# Substitutions in a minibinder directed at an Mth938-like domain-containing protein

Target, an Mth938-like domain-containing protein: MIESVSMGKLLFKGKVSRSDTIVYSDHMNTKWWIESRTTIEPVDLEDVFKAEPEVVVVGLGFMMPIRISDEAVEAMKAKGIEVHVDKAEKAAELFNKFSSSKKTVGLFHLL

Starting binder, 87 residues: GSSISKDEEKFLEFIEKLKQAFQEIEKDMEEEGEDVDIIKSLFREALKEFKKIFERARGGGVSIDELEDILYKFFKKILWALNDEEQ

Here is the predicted structure of the unmutated complex.
Amino acid sequence: MIESVSMGKLLFKGKVSRSDTIVYSDHMNTKWWIESRTTIEPVDLEDVFKAEPEVVVVGLGFMMPIRISDEAVEAMKAKGIEVHVDKAEKAAELFNKFSSSKKTVGLFHLL
Amino acid sequence: GSSISKDEEKFLEFIEKLKQAFQEIEKDMEEEGEDVDIIKSLFREALKEFKKIFERARGGGVSIDELEDILYKFFKKILWALNDEEQ
């Protein structure tokens, strides 16, 4: 479960991430790099597609929020992925809800 | 002209927002007992250098958008480097 999320901090299973993060069921990718300053694009999602999740939640950040492009959302939906995009706190709540019964991946922008 | 002044305002607003975000992160790191002196110094020096580069860029050659992207990525890389290699 994601224990907390705030600007520059995501706490998952006792471990802290200070930068953009992909959260899986049992681990984090704390080295995720979003290429654009403004927009998550399909190029940023290669590892997500490899994981073949049922659900993706996207947390858009805090003081320096980012958006996700229609192309990125459509690419996930085309693979049958249920996509939820929201503020970081709500996305973390949804991650914890869905991950109990579905293969869920969380994408968190933390600035 | 006025377009240069407008670009300067946008750049300074971007800088202020980045500064505020990083100060908040630094505060959390201090509360967690982490040493932030090096990171504060890197941040401060980077802001000084980018402001100097911005002043030169008014003469052309580098867009303000590119400067913002470079500075943003530099600061993201600092945060990125703070994370352990663990999953």
């Amino acid at each position: 479960m994601i224990e907390s999320v705030s600007m520059g901090k995501l706490l998952f299973k006792g471990k802290v991430s200070r930068s953009d993060t992909i959260v899986y069921s049992d681990h984090m990718n704390t080295k995720w790099w979003i290429e654009s300053r403004t927009t998550i694009e399909p190029v940023d999602l290669e590892d997500v597609f490899k994981a073949e999740p049922e659900v993706v939640v996207v947390g858009l950040g805090f003081m320096m929020p980012i958006r996700i492009s229609d192309e990125a959302v459509e690419a996930m939906k085309a693979k049958g992925i249920e996509v939820h995009v929201d503020k970081a706190e709500k996305a973390a709540e949804l991650f914890n809800k869905f991950s109990s019964s579905k293969k869920t991946v969380g994408l968190f922008h933390l600035l | 002209g006025s377009s240069i002044s407008k670009d300067e305002e946008k750049f300074l607003e971007f800088i202020e927002k980045l500064k505020q975000a990083f100060q908040e992160i630094e505060k959390d790191m201090e509360e967690e007992g982490e040493d932030v002196d090096i990171i504060k110094s890197l941040f401060r020096e980077a802001l000084k250098e980018f402001k100097k580069i911005f002043e030169r860029a008014r003469g052309g050659g580098v867009s303000i958008d590119e400067l913002e992207d470079i500075l943003y990525k530099f600061f993201k890389k600092i945060l990125w480097a703070l994370n352990d290699e663990e999953q």

The site consists mostly of loops. On the target, Met7, Met63, Met64, Trp33 and Leu111 offer nonpolar surface, while Lys9, Arg18 and Arg37 carry positive charge. The binder meets these residues mainly through its first and third helices. All structures and binding outcomes here are computed, with no affinity measurements behind them. Each design is compared with the parent sequence, meaning the best found up to that point.

## The surface around target Arg37 and Met64

With p.Phe14Leu/p.Gln20Glu/p.Asp65Glu/p.Tyr72Arg, the binder likely ranks far below the parent sequence. Binder Tyr72 lies against target Arg37, Met64 and Leu111. Arginine keeps the first two and hydrogen-bonds to the Met64 backbone, but loses Leu111 and puts positive charge beside Arg37. Binder positions 65 and 68 also lose their salt bridges to Arg37, while Leu14 and Glu20 preserve the old contacts. Losing the ring is a plausible cause, although it is not tested alone.

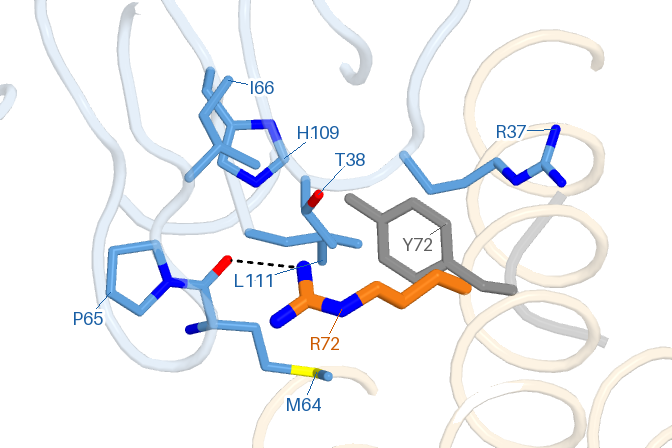
Binder p.Tyr72Arg near target Arg37, Met64 and Leu111, with the old side chain gray, the new one orange and target residues blue. Only one of the repeated predictions is pictured each time, with dashes for its possible hydrogen bonds; a bond that most other predictions lack is treated as absent in the text.

The substitution p.Glu68Arg leaves the predicted hold on the target neither tighter nor looser. A salt bridge to target Arg37 becomes an encounter between like charges, so this bridge appears dispensable, perhaps because it is exposed to water. The parent sequence stays.

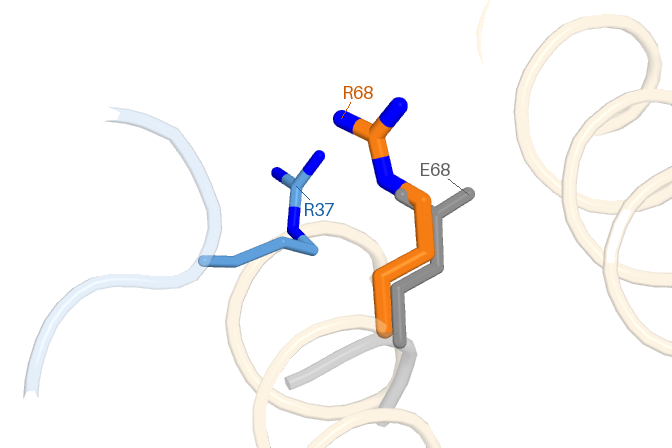
Binder p.Glu68Arg beside target Arg37.

## The Arg18 loop of the target and its surroundings

The binder is altered by p.Leu82Ala, and its modelled grip is thereby tightened. Alanine still touches target Arg18, and new contacts form between binder Met29 and Arg18 and between binder Ile25 and target Met7, although binder Asn83 no longer rests against target Thr30. The smaller side chain may let the helices settle around the long arginine. Ala82 is carried forward.

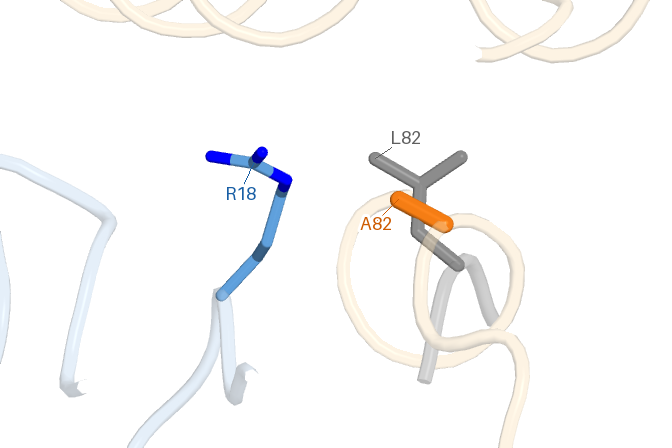
Binder p.Leu82Ala beside target Arg18.

It seems from the prediction that the p.Ile25Trp/p.Met29Asp/p.Glu68Trp/p.Leu79His variant binds much less strongly than the parent sequence. Binder His79 leaves target Leu111 for a largely polar set of contacts around Ser19, Asp20 and Thr30. Binder Trp25 moves from target Met7 and Gly8 to Arg18, which Asp29 fails to engage, and Trp68 lies against target Arg37 and Met64. The whole binder shifts, so the new contacts may reflect a poorer fit.

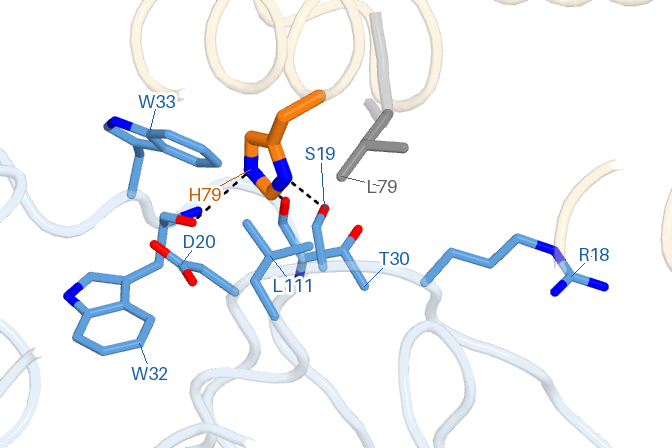
Binder p.Leu79His among target Ser19, Asp20, Thr30, Trp33 and Leu111.

Adding p.Lys17Met/p.Gln20Arg/p.Glu32Asp/p.Glu68Leu should make little difference to predicted binding. Binder Met17 reaches target Met63 as well as Met64, while Arg20 only grazes Met63. Binder Asp32 pairs with target Arg18 in addition to Lys9, and Leu68 trades the Arg37 salt bridge for nonpolar contact. Gains and losses may cancel, and none of these substitutions is kept.

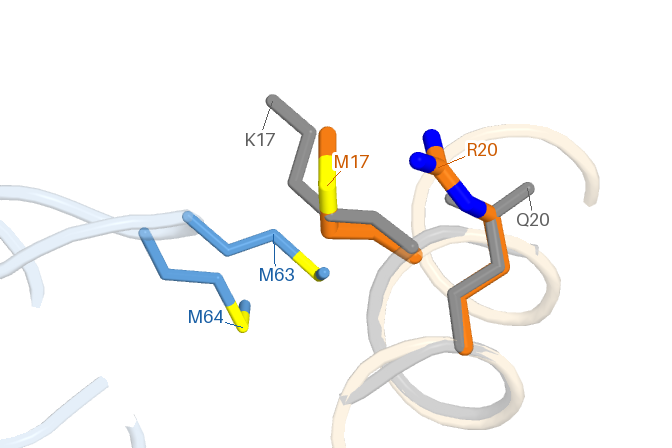
Binder p.Lys17Met/p.Gln20Arg beside target Met63 and Met64.

With p.Met29Phe/p.Glu34His/p.Phe75Met/p.Leu79Lys, the binder likely ranks far below the parent sequence. No reliable arrangement of the complex emerges, so the new contacts are unknown. In the parent sequence, binder Met29 and Glu34 engage target Arg18, and Phe75 and Leu79 cover target Leu111. Burying a charged lysine against that leucine could be costly.

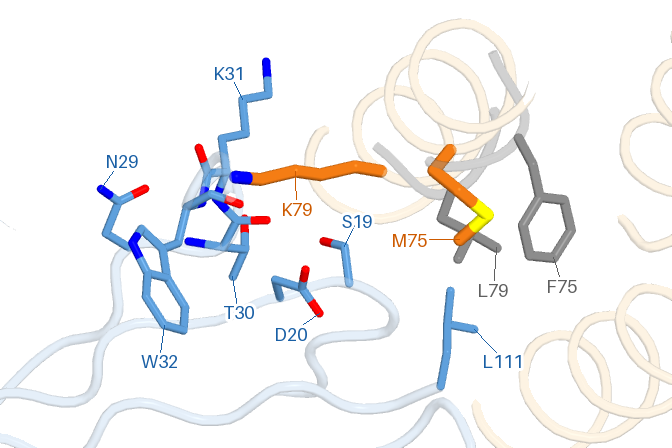
Binder p.Phe75Met/p.Leu79Lys, laid onto the parent sequence's pose, near target Ser19, Asp20 and Leu111.

The substitutions p.Ile4Pro/p.Glu34His/p.Asp37Ser/p.Glu86Ser give a tighter predicted hold on the target. Binder Ser86 hydrogen-bonds to target Arg18, whereas the parent sequence's glutamate has no lasting contact. Binder His34 gives up a salt bridge to Arg18 and merely brushes it, and positions 4 and 37 remain off the interface. The new hydrogen bond may help, but the credit cannot be divided. All four substitutions enter the parent sequence.

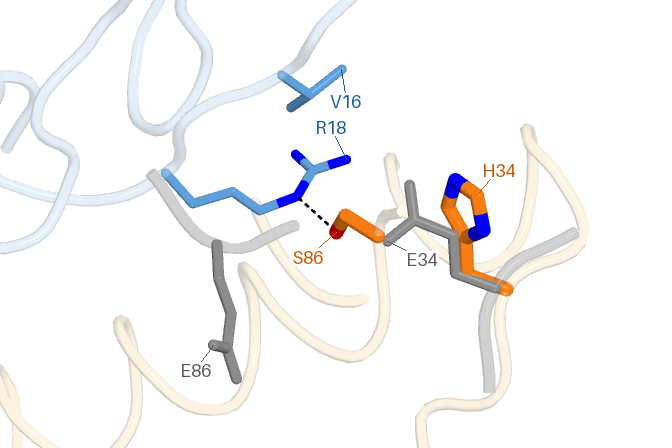
Binder p.Glu34His/p.Glu86Ser near target Val16 and Arg18, with the previous binder laid onto the new pose.

## The third helix against target Trp33 and Leu111

The binder is altered by p.Lys17Met/p.Lys73Ser/p.Phe75Leu/p.Lys76Asp, and its modelled grip is greatly loosened. Both binder Lys73 and Lys76 lie along target Trp33, the former also pairing with Glu35 and the latter bonding to the Ile34 backbone. Ser73 and Asp76 lose all of this, though Asp76 finds target Arg37. Leu75 retains target Leu111, and Met17 again adds Met63. Long lysine chains suit an indole face, and their removal is a likely contributor.

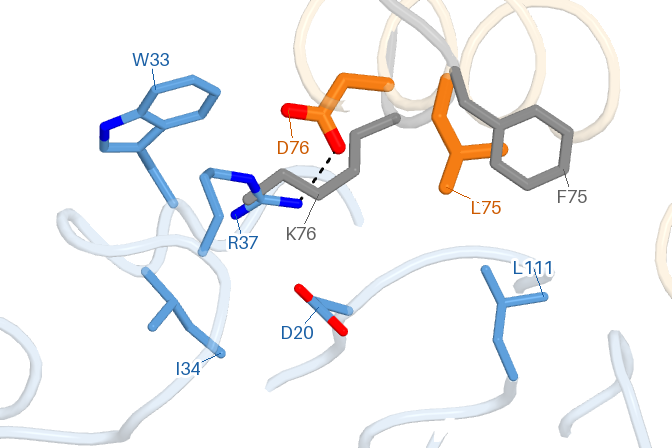
Binder p.Phe75Leu/p.Lys76Asp near target Trp33, Ile34, Arg37 and Leu111.

The p.Leu79Ser variant seems, by prediction, to bind less strongly than the parent sequence. Serine keeps the contact with target Ser19 but no longer reaches Leu111, and binder Tyr72 loses target Met64. A new salt bridge from binder Asp65 to target Arg37 does not compensate. This lone substitution shows that Leu79 matters, probably by filling nonpolar space beside Leu111.

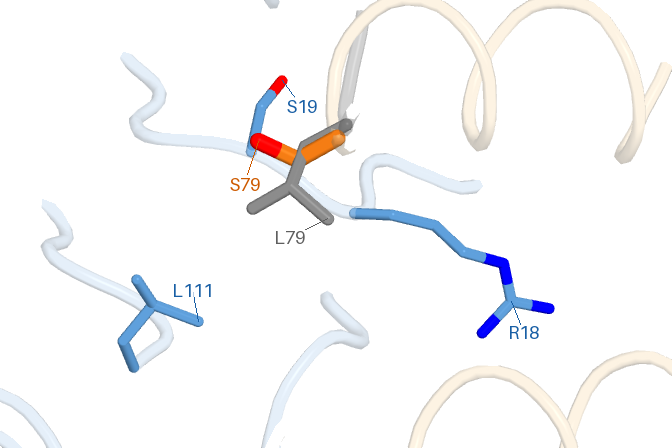
Binder p.Leu79Ser near target Arg18, Ser19 and Leu111.

Adding p.Met29Ala/p.Glu68Met/p.Trp80His/p.Ser86Glu is expected to make binding weaker. Binder Ala29 scarcely reaches target Arg18, and His80 meets target Lys31 and Trp33 with a smaller ring than tryptophan. Met68 touches target Arg37 without a salt bridge, while Glu86 replaces the hydrogen bond to Arg18 with one. Reduced packing may outweigh the added charge pairing.

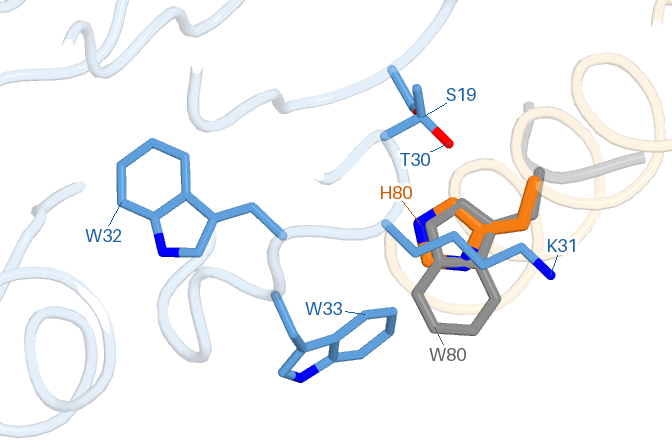
Binder p.Trp80His beside target Lys31 and Trp33.

With p.Glu24Asn/p.His34Tyr/p.Tyr72Glu/p.Gln87Met, the binder likely ranks far below the parent sequence. Binder Glu72 touches target Arg37 but abandons Met64 and Leu111. Asn24 loses target Met63, Met87 loses a hydrogen bond to the target's Val16 backbone, and Tyr34 stays marginal. Both charges have now accompanied a large predicted loss at position 72, suggesting that the aromatic ring is what suits this place.

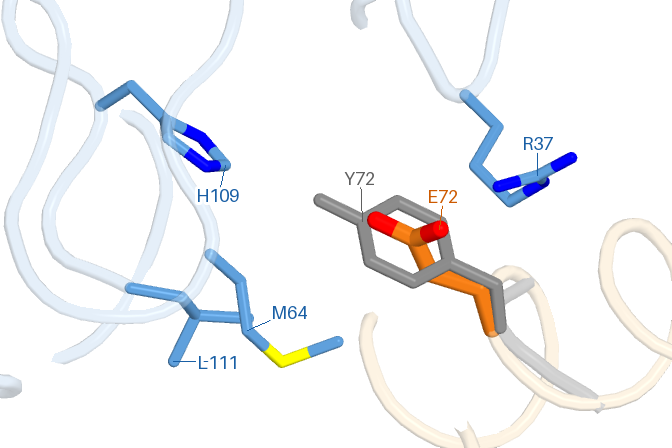
Binder p.Tyr72Glu among target Arg37, Met64 and Leu111.

The substitutions p.Ile25Thr/p.Glu32Leu/p.Phe75Arg/p.Leu79Met leave the predicted hold much looser, and the complex cannot be modelled with confidence. They replace the binder residues that meet target Gly8, Lys9 and Leu111. Arginine is a poor chemical match for Leu111, and leucine cannot form a salt bridge with Lys9, but the cause remains unresolved.

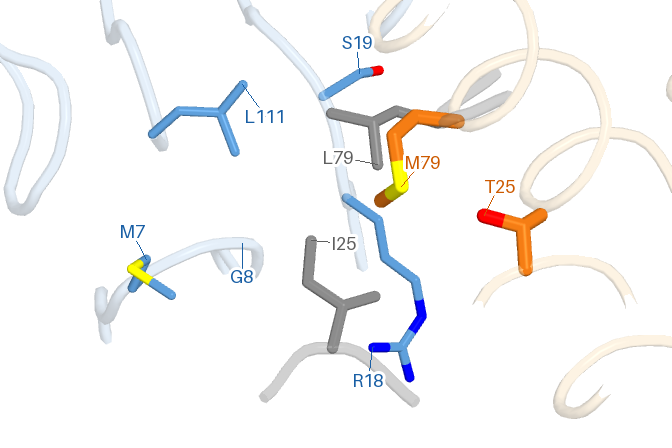
Binder p.Ile25Thr/p.Leu79Met near target Met7, Gly8, Ser19 and Leu111.

The binder is altered by p.Phe14Tyr/p.Ala21Gly/p.Leu79Phe/p.Ala82Glu, and its computed grip is greatly loosened. Again there is no dependable pose. In the parent sequence, these positions touch target Arg37 and Met64, Met7, Ser19 and Leu111, and Arg18, respectively. Larger residues at binder positions 79 and 82 could crowd the target loop, and glycine could destabilize the first helix.

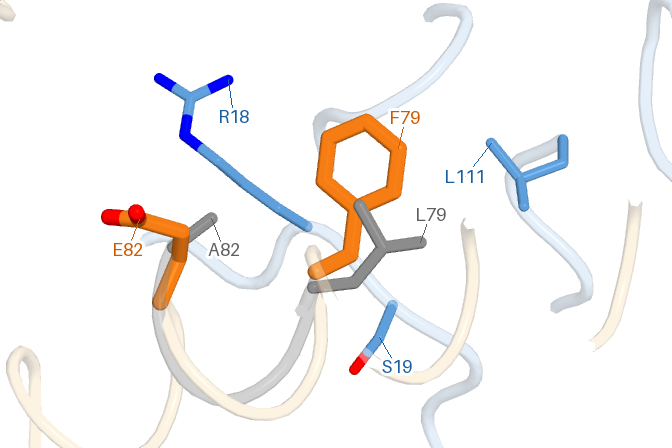
Binder p.Leu79Phe/p.Ala82Glu near target Arg18, Ser19 and Leu111.

## The flanking surfaces of the binder's helices

It seems that the p.Lys17Ile variant binds about as strongly as the parent sequence in the prediction. Isoleucine touches target Met64 just as lysine does, suggesting that hydrocarbon surface suffices and the charge is unimportant. Lys17 remains.

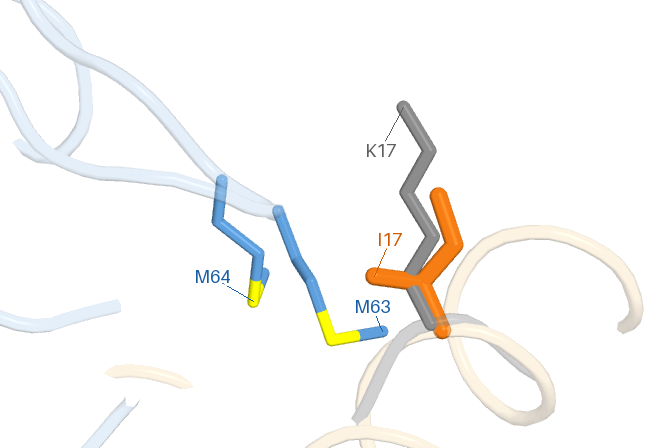
Binder p.Lys17Ile beside target Met63 and Met64.

Adding p.Leu18Phe/p.Asp28Asn/p.Lys76Gln/p.Lys77Ser is expected to weaken binding. Binder Asn28 loses the salt bridges to target Lys9 and Arg18, Gln76 only skims target Trp33, and Ser77 leaves it altogether. Phe18 keeps target Met64, but binder Phe14 and Tyr72 lose it, possibly displaced by the added bulk. Any of these losses could contribute.

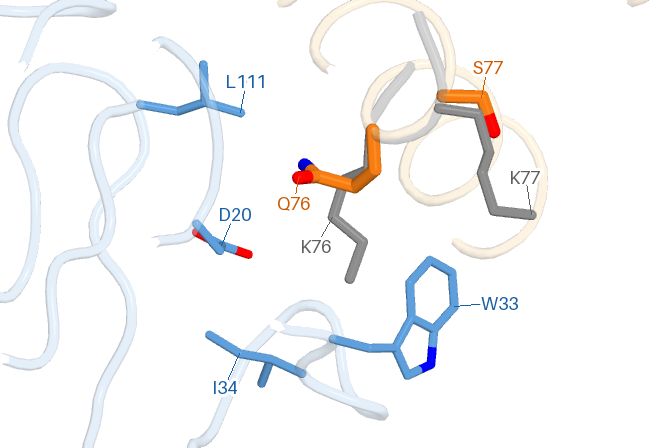
Binder p.Lys76Gln/p.Lys77Ser near target Asp20, Trp33 and Ile34.

With p.Leu67Phe, the binder likely ranks alongside the parent sequence. Neither side chain has a persistent target contact, and although binder Asp65 gains a salt bridge to target Arg37, the substitution is not adopted.

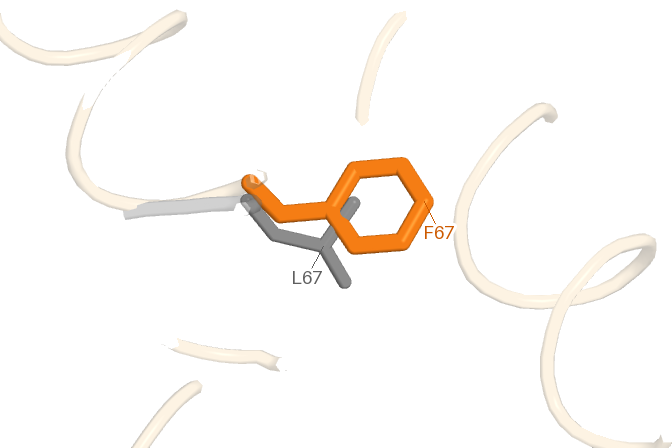
Binder p.Leu67Phe, with no target residue near enough to be drawn.

The substitution p.Leu12Glu makes the predicted hold neither tighter nor looser. Binder position 12 stays clear of the target with either residue, which probably explains the indifference, and leucine is retained.

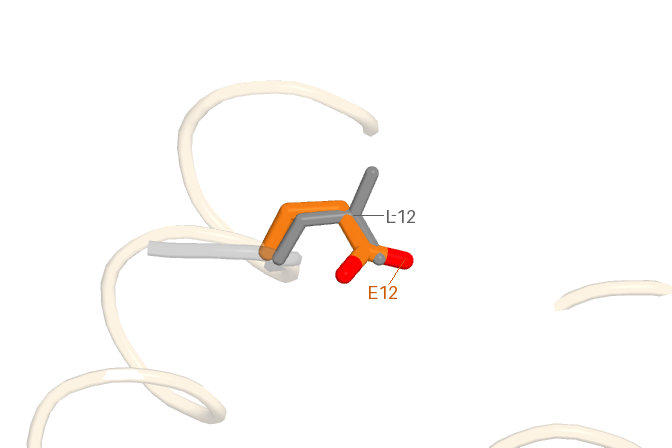
Binder p.Leu12Glu, with no target residue within drawing range.

## What the target asks of a binder

The best design carries p.Ile4Pro/p.Glu34His/p.Asp37Ser/p.Leu82Ala/p.Glu86Ser. It is predicted to bind better than the starting binder, with a confidently modelled interface.

Its sequence is: GSSPSKDEEKFLEFIEKLKQAFQEIEKDMEEEGHDVSIIKSLFREALKEFKKIFERARGGGVSIDELEDILYKFFKKILWAANDESQ

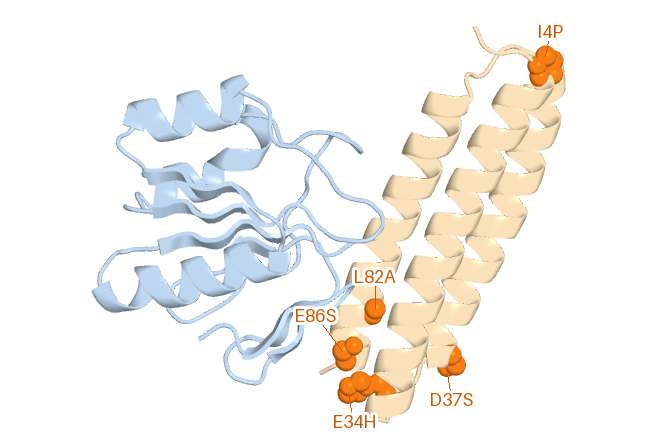
The final complex, with the target pale blue, the binder pale orange and side chains that differ from the start as orange spheres.

The predictions favor nonpolar cover for target Leu111 and Met64, supplied by binder Leu79, Phe75 and Tyr72, with Phe14 and Leu18 alongside. Beside target Arg18, they favor a small residue at binder position 82, and the best design adds Met29 and a hydrogen-bonding Ser86. They also favor keeping the long chains of binder Lys73, Lys76 and Lys77 and the ring of Trp80 around target Trp33, and the acidic Asp28 and Glu32 near target Lys9. Only the preferences at positions 79 and 82 rest on single substitutions; the others are inferred from combinations.

Binder positions 12, 17, 67 and 68 tolerate the single substitutions tried, and extra salt bridges to target Arg37 bring no evident predicted gain. The changes to avoid are a small polar residue in place of Leu79 and, less certainly, other replacements there, charge at positions 72 or 75, and shorter side chains against target Trp33.